# Nanobody mutations against a Paramecium SCP2 domain-containing protein

The target was an SCP2 domain-containing protein from Paramecium.

Target sequence: MHSDPIFVFMASKGLSDKLRKKVKGKICFKVIRGSEHKLWLIDIDSKKVIPDTSKDADTIFNIQDDDMVCFSKGQTNLRTLFMRKKLVIEGDFANAIRFTSDLLPKMPLL

Starting nanobody, numbered sequentially along the chain: QVQLVETGGGLVQPGGSLRLSCTASGFPFSRNLMTWYRQAPGKQRELVAVIFTGDGTTNYTDSVRGRFTISRDNTKNMVYLQMNSLKPEDTAVYYCNVHGSDSWGQGTQVTVSS

Co-folded model of the target and the binder:
Amino acid sequence: MHSDPIFVFMASKGLSDKLRKKVKGKICFKVIRGSEHKLWLIDIDSKKVIPDTSKDADTIFNIQDDDMVCFSKGQTNLRTLFMRKKLVIEGDFANAIRFTSDLLPKMPLL
Amino acid sequence: QVQLVETGGGLVQPGGSLRLSCTASGFPFSRNLMTWYRQAPGKQRELVAVIFTGDGTTNYTDSVRGRFTISRDNTKNMVYLQMNSLKPEDTAVYYCNVHGSDSWGQGTQVTVSS
Repeated sequence: MHSDPIFVFMASKGLSDKLRKKVKGKICFKVIRGSEHKLWLIDIDSKKVIPDTSKDADTIFNIQDDDMVCFSKGQTNLRTLFMRKKLVIEGDFANAIRFTSDLLPKMPLL
Repeated sequence: QVQLVETGGGLVQPGGSLRLSCTASGFPFSRNLMTWYRQAPGKQRELVAVIFTGDGTTNYTDSVRGRFTISRDNTKNMVYLQMNSLKPEDTAVYYCNVHGSDSWGQGTQVTVSS
């Protein structure tokens, strides 16, 4: 997935204090590209990013790979993607409001 | 425009080593997330390693952890992938990129065969 670097980097860098203050519980990103998907579980309490599981996720964001990359760059947000029917949410919807793009590692725009 | 040129691939026996190089231009190199991907025939391109050029933070996929080392040289706008203990499963075309770019180089072929 073209979005995989975001999650792999978060796993090494650790979760930001801002993310841990604004979001609680377990957030899974189910990133979709064609007929394939990749799961990334962000476990706020344990401060871990875990691949290939949605175990005990409070929210699962079903998002296209290209939209995840755009989100990570601050070019869109989860609320906008949801309103445009490009994001499907399982579980606690309020996490789509709390999880803003500034909580992810920031990358320069190309 | 983003331009990426990969070099250093070749044919090597199992257990061997190769060092890949990536020359990057057309973007601010020193504050970006640089990546190595690989693509085996009939498979999707998969992430191998990342490096943040700003502070040198790295990470790897589990299949290469402990065998591959990603590094950078910000003065030359280059990223490297040192590949040790190579296995037949590492056979692929290797690509470097900068996160968020749709521009890809030609890649460099790595073949691990006895």

All structures and outcomes here were predicted by computer, not measured.

## Round 1: Phe52 to Asn

The predicted outcome of Phe52 to Asn, in the binder's CDR2, was a large loss of binding against the starting design, which served as the first reference. Phe52 had rested against target Phe9, and the mutant could not be placed reliably on the target. A small polar amide was probably a poor substitute for one aromatic ring meeting another.

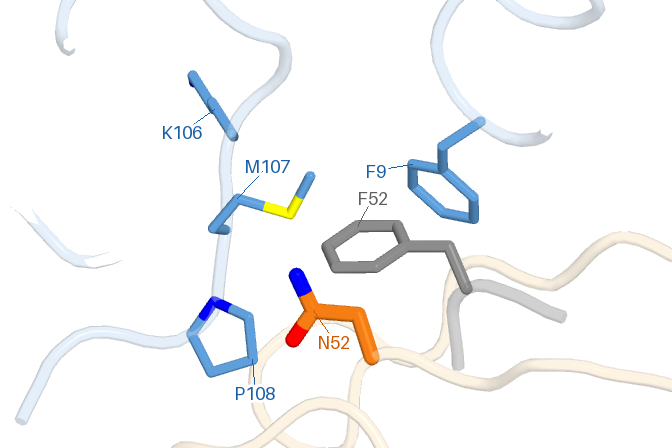
Phe52 to Asn near target Phe9, Met107 and Pro108, with the old side chain gray, the new one orange and target residues blue. Dashes in these pictures mark polar contacts in a single prediction; the text counts only contacts that most of the models share.

## Round 2: Arg31 to Leu

With Arg31 changed to Leu in CDR1, modelled association was strongly disfavored relative to the reference. The arginine had lain against target Pro108, while the leucine variant found no convincing binding position. Leucine can also pack against proline, so that contact alone did not explain the drop.

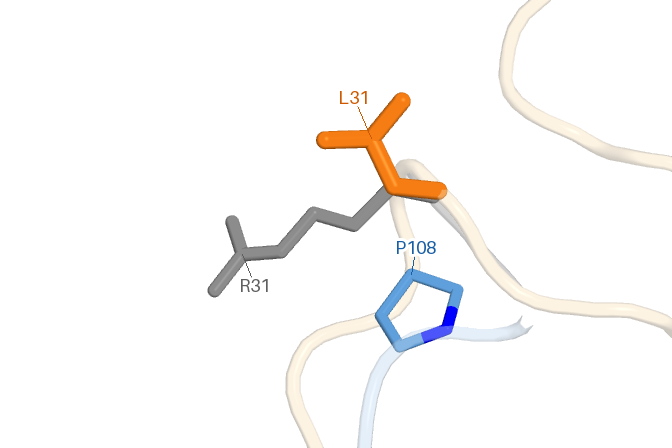
Arg31 to Leu beside target Pro108.

## Round 3: Val50 to Ile

The Val50 to Ile variant, in CDR2, was predicted to associate more readily and became the reference. Valine had touched Pro5 and Val8 on a target helix, and isoleucine kept both while also reaching Phe9. The extra carbon plausibly filled space against this nonpolar patch.

Elsewhere, binder Asn59 gained a hydrogen bond to target Ser12 and binder His99 met target Pro5, while binder Arg31 left target Pro108.

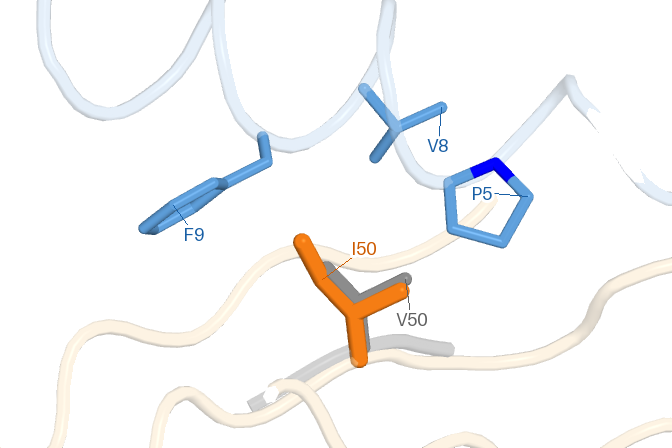
Val50 to Ile with target Pro5, Val8 and Phe9.

## Round 4: Asn59 to Tyr

Changing Asn59 to Tyr in CDR2 made the expected binding far poorer. Asparagine had packed against target Val8 and hydrogen-bonded to both its backbone and target Ser12. With tyrosine, no trustworthy complex emerged, perhaps because the bulky ring could not fit so close to the helix.

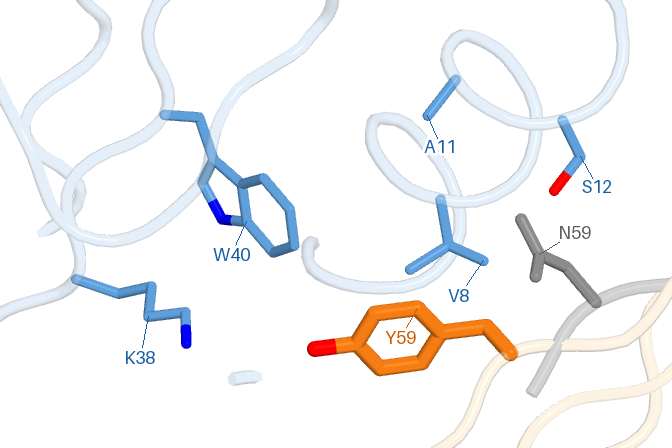
Asn59 to Tyr near target Val8, Ala11 and Ser12.

## Round 5: Asn59 to Gly

The computed outcome of Asn59 to Gly was a gain in binding, and the mutation was kept. Glycine gave up both hydrogen bonds and only grazed target Val8 and Ser12. Binder Thr57 now packed against target Ser12, while binder Trp104 lost target His2.

The asparagine's bonds were evidently dispensable. Removing the side chain may have let CDR2 settle more comfortably against the helix.

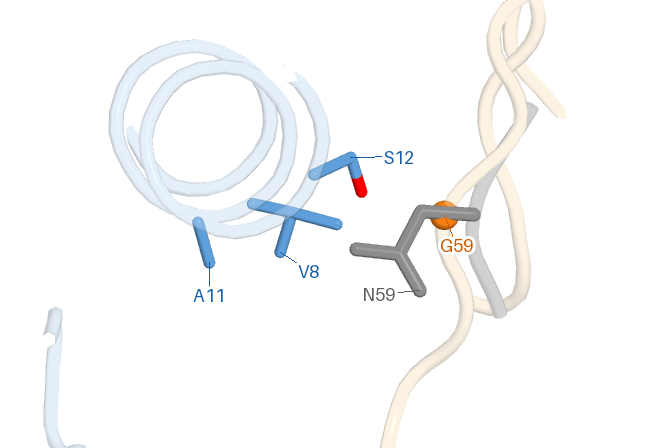
Asn59 to Gly with target Val8, Ala11 and Ser12.

## Round 6: Leu33 to Tyr and Thr58 to Gln

For the binder carrying Leu33 to Tyr in CDR1 and Thr58 to Gln in CDR2, predicted association fell far below the reference. Leu33 had sat among target Pro5, Phe9 and Met107, and Thr58 had made a backbone hydrogen bond to target Ser12. The double mutant's placement was too uncertain to read contacts from. Tyrosine may have crowded the hydrophobic cluster, but neither mutation was tested alone.

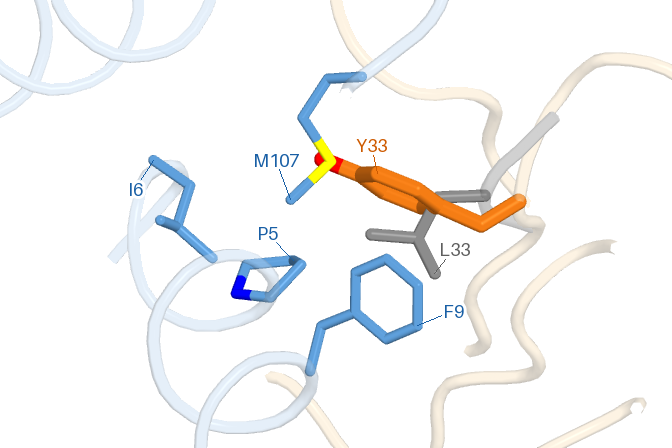
Leu33 to Tyr, with the variant laid onto the earlier design's pose, near target Pro5, Ile6, Phe9 and Met107.

## Round 7: Asn32 to Gln

The Asn32 to Gln variant, in CDR1, associated more readily in the prediction and took over as the reference. By this stage Asn32 only skimmed target Pro108 and Leu110. The longer glutamine brushed the whole stretch from Met107 to Leu110, though still lightly.

Binder Val2, Arg31 and Tyr37 picked up packing against target Leu110, Pro108 and His2, respectively. The benefit may have come from this wider settling more than from the glutamine's own contacts.

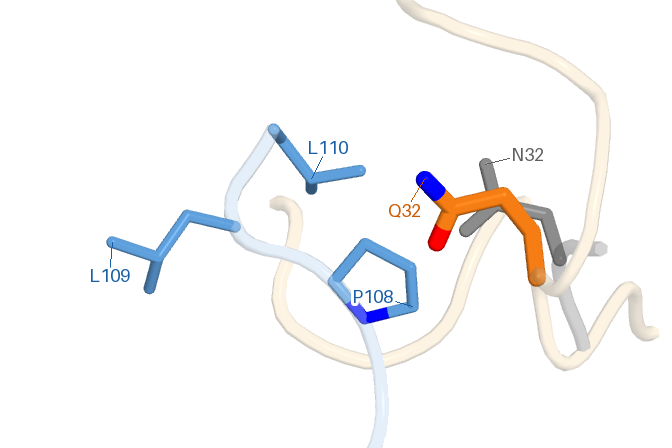
Asn32 to Gln beside target Pro108, Leu109 and Leu110.

## Round 8: Phe27 to Ser and Ser101 to Asp

With Phe27 to Ser in CDR1 and Ser101 to Asp in CDR3, binding was expected to be much poorer. Phe27 had packed against target Leu110, which Ser101 also grazed. Neither replacement held a lasting contact, and the binder shifted, with its Val2, Arg31 and Leu33 losing their contacts on the target's C-terminal tail.

Binder Tyr37 and Gln44 made new hydrogen bonds to target Asp4 and the backbone of target His37, but binder Glu46 ended up near the like-charged target Asp52. Losing the ring against Leu110 was a plausible cause, although the two mutations could not be separated.

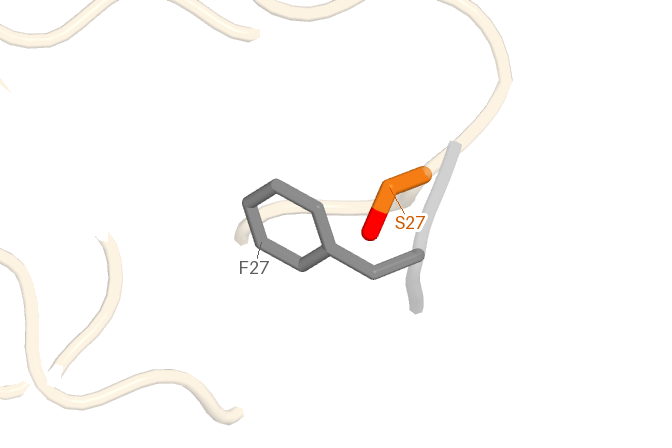
Phe27 to Ser, with the old binder laid onto the new pose and no target residue close enough to draw.

## Round 9: Gly54 to Arg and His99 to Phe

The modelled outcome of Gly54 to Arg in CDR2 together with His99 to Phe in CDR3 was a gain in binding, and both were carried forward. Position 54 had no stable target contact before or after. His99 had touched target Val69 and hydrogen-bonded to Ser72, whereas phenylalanine gave up that bond and packed among target Pro5, Ile6, Val69 and Met107.

Binder Leu33 moved from target Met107 to Pro108, which binder Phe52 also reached. Binder Asp102 gained a hydrogen bond to target His2, while binder Val2 and Arg31 lost their packing. A nonpolar ring suited the greasy surroundings of position 99, but the gain belonged to the pair.

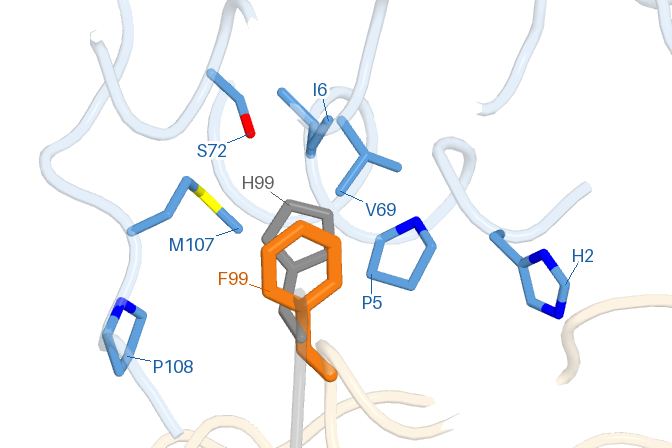
His99 to Phe among target Pro5, Ile6, Val69, Ser72 and Met107.

## Round 10: Thr57 to Asn

For the binder carrying Thr57 to Asn in CDR2, computed association was heavily disfavored. Threonine had packed against target Phe9, while asparagine made only glancing contact with Phe9 and Lys13. Binder Leu33 also lost target Pro5 and Phe9, and binder Thr35 lost Pro5. Threonine's branched shape and methyl group may have helped seat the binder along the helix.

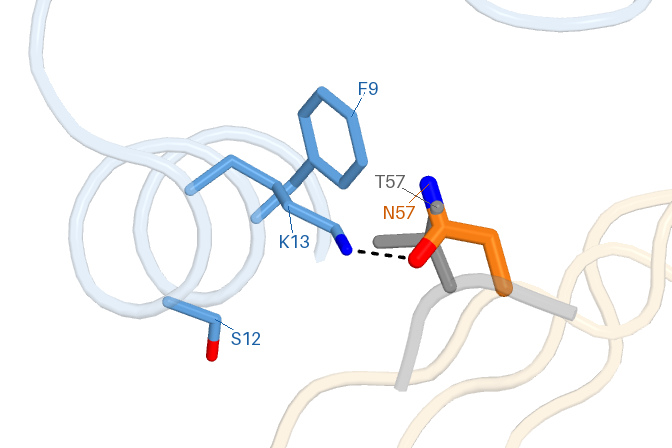
Thr57 to Asn near target Phe9, Ser12 and Lys13.

## Round 11: Thr35 to Val

The Thr35 to Val variant, in CDR1, was predicted to associate less readily than the reference. Both side chains packed against target Pro5, but binder Tyr37 lost a hydrogen bond to the backbone of target Met1. Since valine has nearly the same shape as threonine, the hydroxyl may have helped position its neighbors.

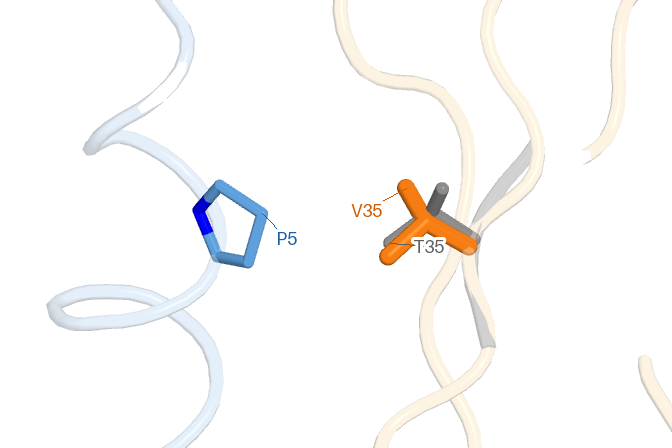
Thr35 to Val beside target Pro5.

## Round 12: Asp102 to Gln

Changing Asp102 to Gln in CDR3 left the expected binding comparable, and the reference stayed as it was. Aspartate had hydrogen-bonded to target His2, while glutamine only brushed His2 and Asp66. That bond apparently added little, or its loss was offset by removing a negative charge near target Asp66.

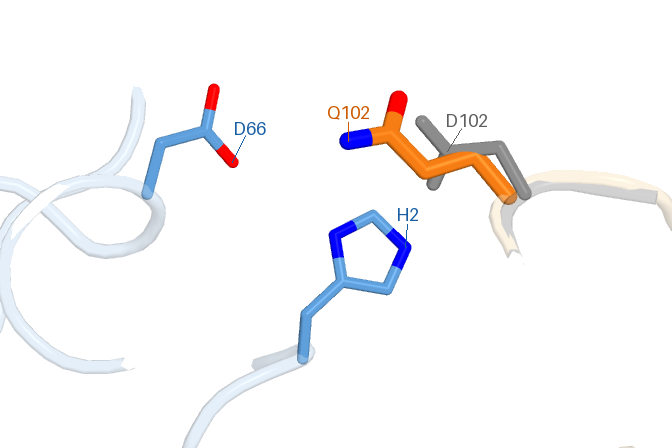
Asp102 to Gln with target His2 and Asp66.

## Round 13: Gly59 to Ser

The predicted outcome of Gly59 to Ser in CDR2 was a large loss of binding. Where glycine had just skimmed target Val8 and Ser12, serine made a hydrogen bond to Ser12. Binder Leu33 and Phe52 also gained target Met107, but binder Leu33 lost target Phe9, binder Thr35 lost target Pro5, and binder Gln44 lost its hydrogen bond to target Glu36.

The new bond seemed to come at the cost of the wider fit. Size alone could not explain this, since the larger asparagine had been workable in earlier designs, so glycine's backbone freedom may also have mattered.

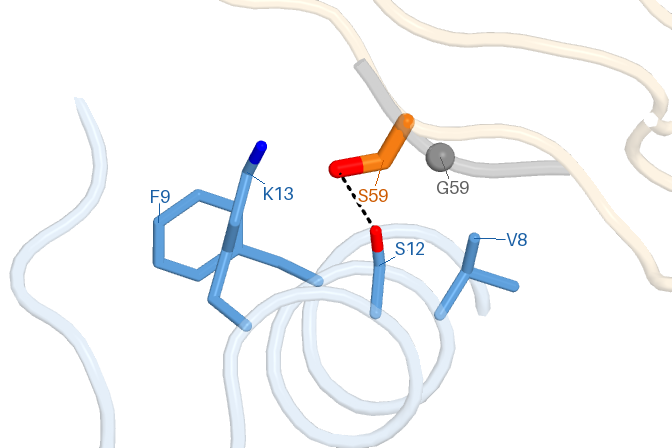
Gly59 to Ser near target Val8, Phe9, Ser12 and Lys13.

## Round 14: Gln32 to Leu

With Gln32 changed to Leu in CDR1, modelled association was disfavored relative to the reference. Glutamine had lightly touched target Pro108, Leu109 and Leu110, and leucine missed Leu109. Binder Thr57 gained packing and a hydrogen bond with target Lys13, but binder Leu33 lost target Pro5 and binder Asp102 lost its bond to target His2. As both asparagine and leucine trailed glutamine, reach may have counted for more than hydrophobicity here.

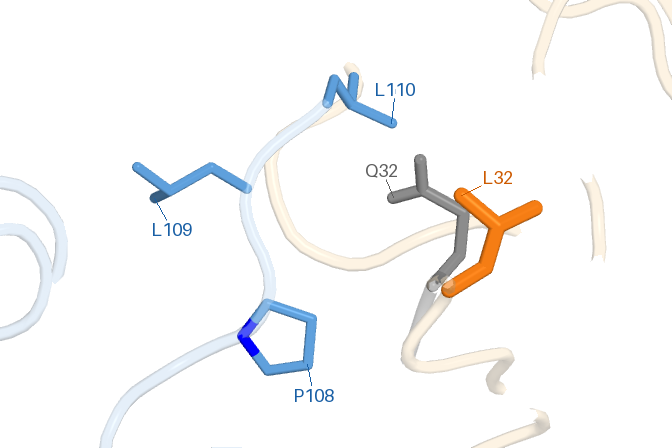
Gln32 to Leu beside target Pro108, Leu109 and Leu110.

## Round 15: Phe99 to Leu

The Phe99 to Leu variant, in CDR3, associated far less readily in the prediction. Leucine kept target Ile6 and Met107 but no longer reached Pro5 or Val69. Binder Leu33 slipped from target Pro108 back to Met107, and binder Asp102 lost its bond to target His2. Being nonpolar was apparently not enough, and the site seemed to need a broad ring to span it.

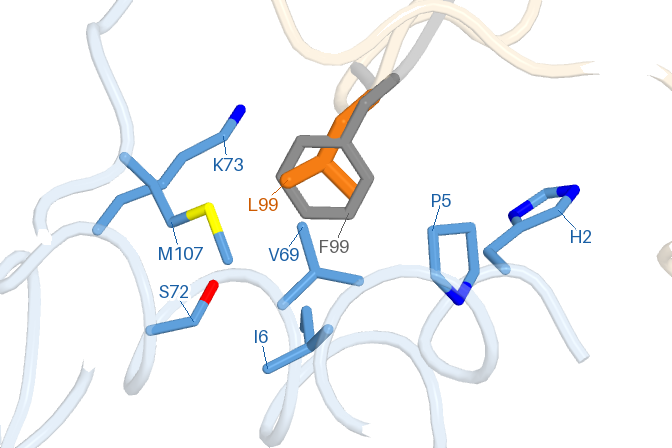
Phe99 to Leu among target Pro5, Ile6, Val69 and Met107.

## Round 16: Ser101 to Glu

Changing Ser101 to Glu in CDR3 made the expected binding poorer. Both residues only grazed target Leu110, so the contacts gave no clear reason. An unpaired negative charge beside a nonpolar residue may have been costly, which would also fit the aspartate in round 8.

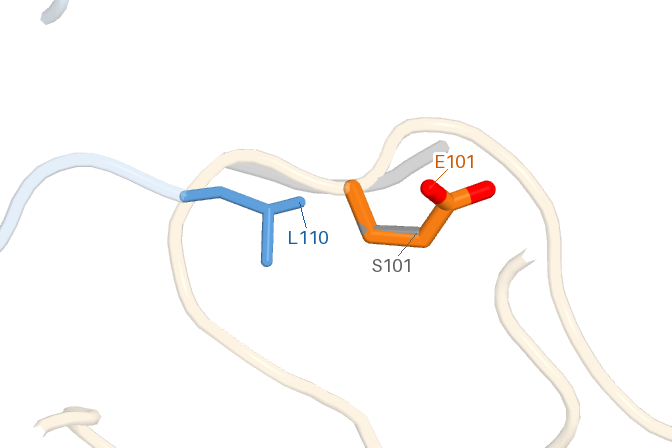
Ser101 to Glu beside target Leu110.

## The final design and what the target wants

The best design was the reference from round 9, carrying Asn32 to Gln, Val50 to Ile, Gly54 to Arg, Asn59 to Gly and His99 to Phe. It was predicted to bind far better than the start, with a confidently modelled interface.

Final sequence: QVQLVETGGGLVQPGGSLRLSCTASGFPFSRQLMTWYRQAPGKQRELVAIIFTRDGTTGYTDSVRGRFTISRDNTKNMVYLQMNSLKPEDTAVYYCNVFGSDSWGQGTQVTVSS

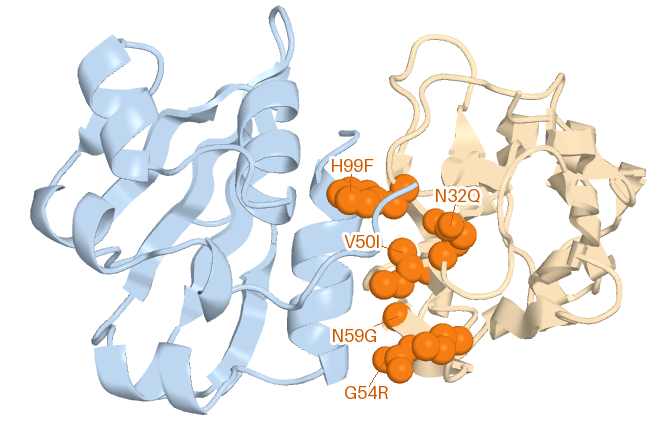
The whole final complex, with the target pale blue, the binder pale orange and side chains that differ from the start as orange spheres.

The predictions favored close, largely nonpolar packing on target Pro5, Val8 and Phe9, supplied by binder Leu33, Thr35, Leu47, Ile50, Phe52 and Thr57. They preferred isoleucine at binder position 50, an aromatic ring at 52, and threonine at 35 and 57. Binder Phe99 bridged the same helix to target Val69 and Met107, while binder Phe27 and Val98 covered target Leu110. Near the target's tail, the longer polar side chains Arg31 and Gln32 did better than leucine.

Around this core, binder Asp55 formed a salt bridge with target Lys13, and binder Gln44, Thr58 and Tyr37 hydrogen-bonded to target Glu36, Ser12 and Met1, though none was tested by a single mutation. Binder Asp102 could be swapped for glutamine with little predicted effect.

The predictions argued against shrinking the binder's rings at 52 and 99, putting an acidic residue at 101, or replacing glycine at 59 with any side chain tried, even one that added a hydrogen bond.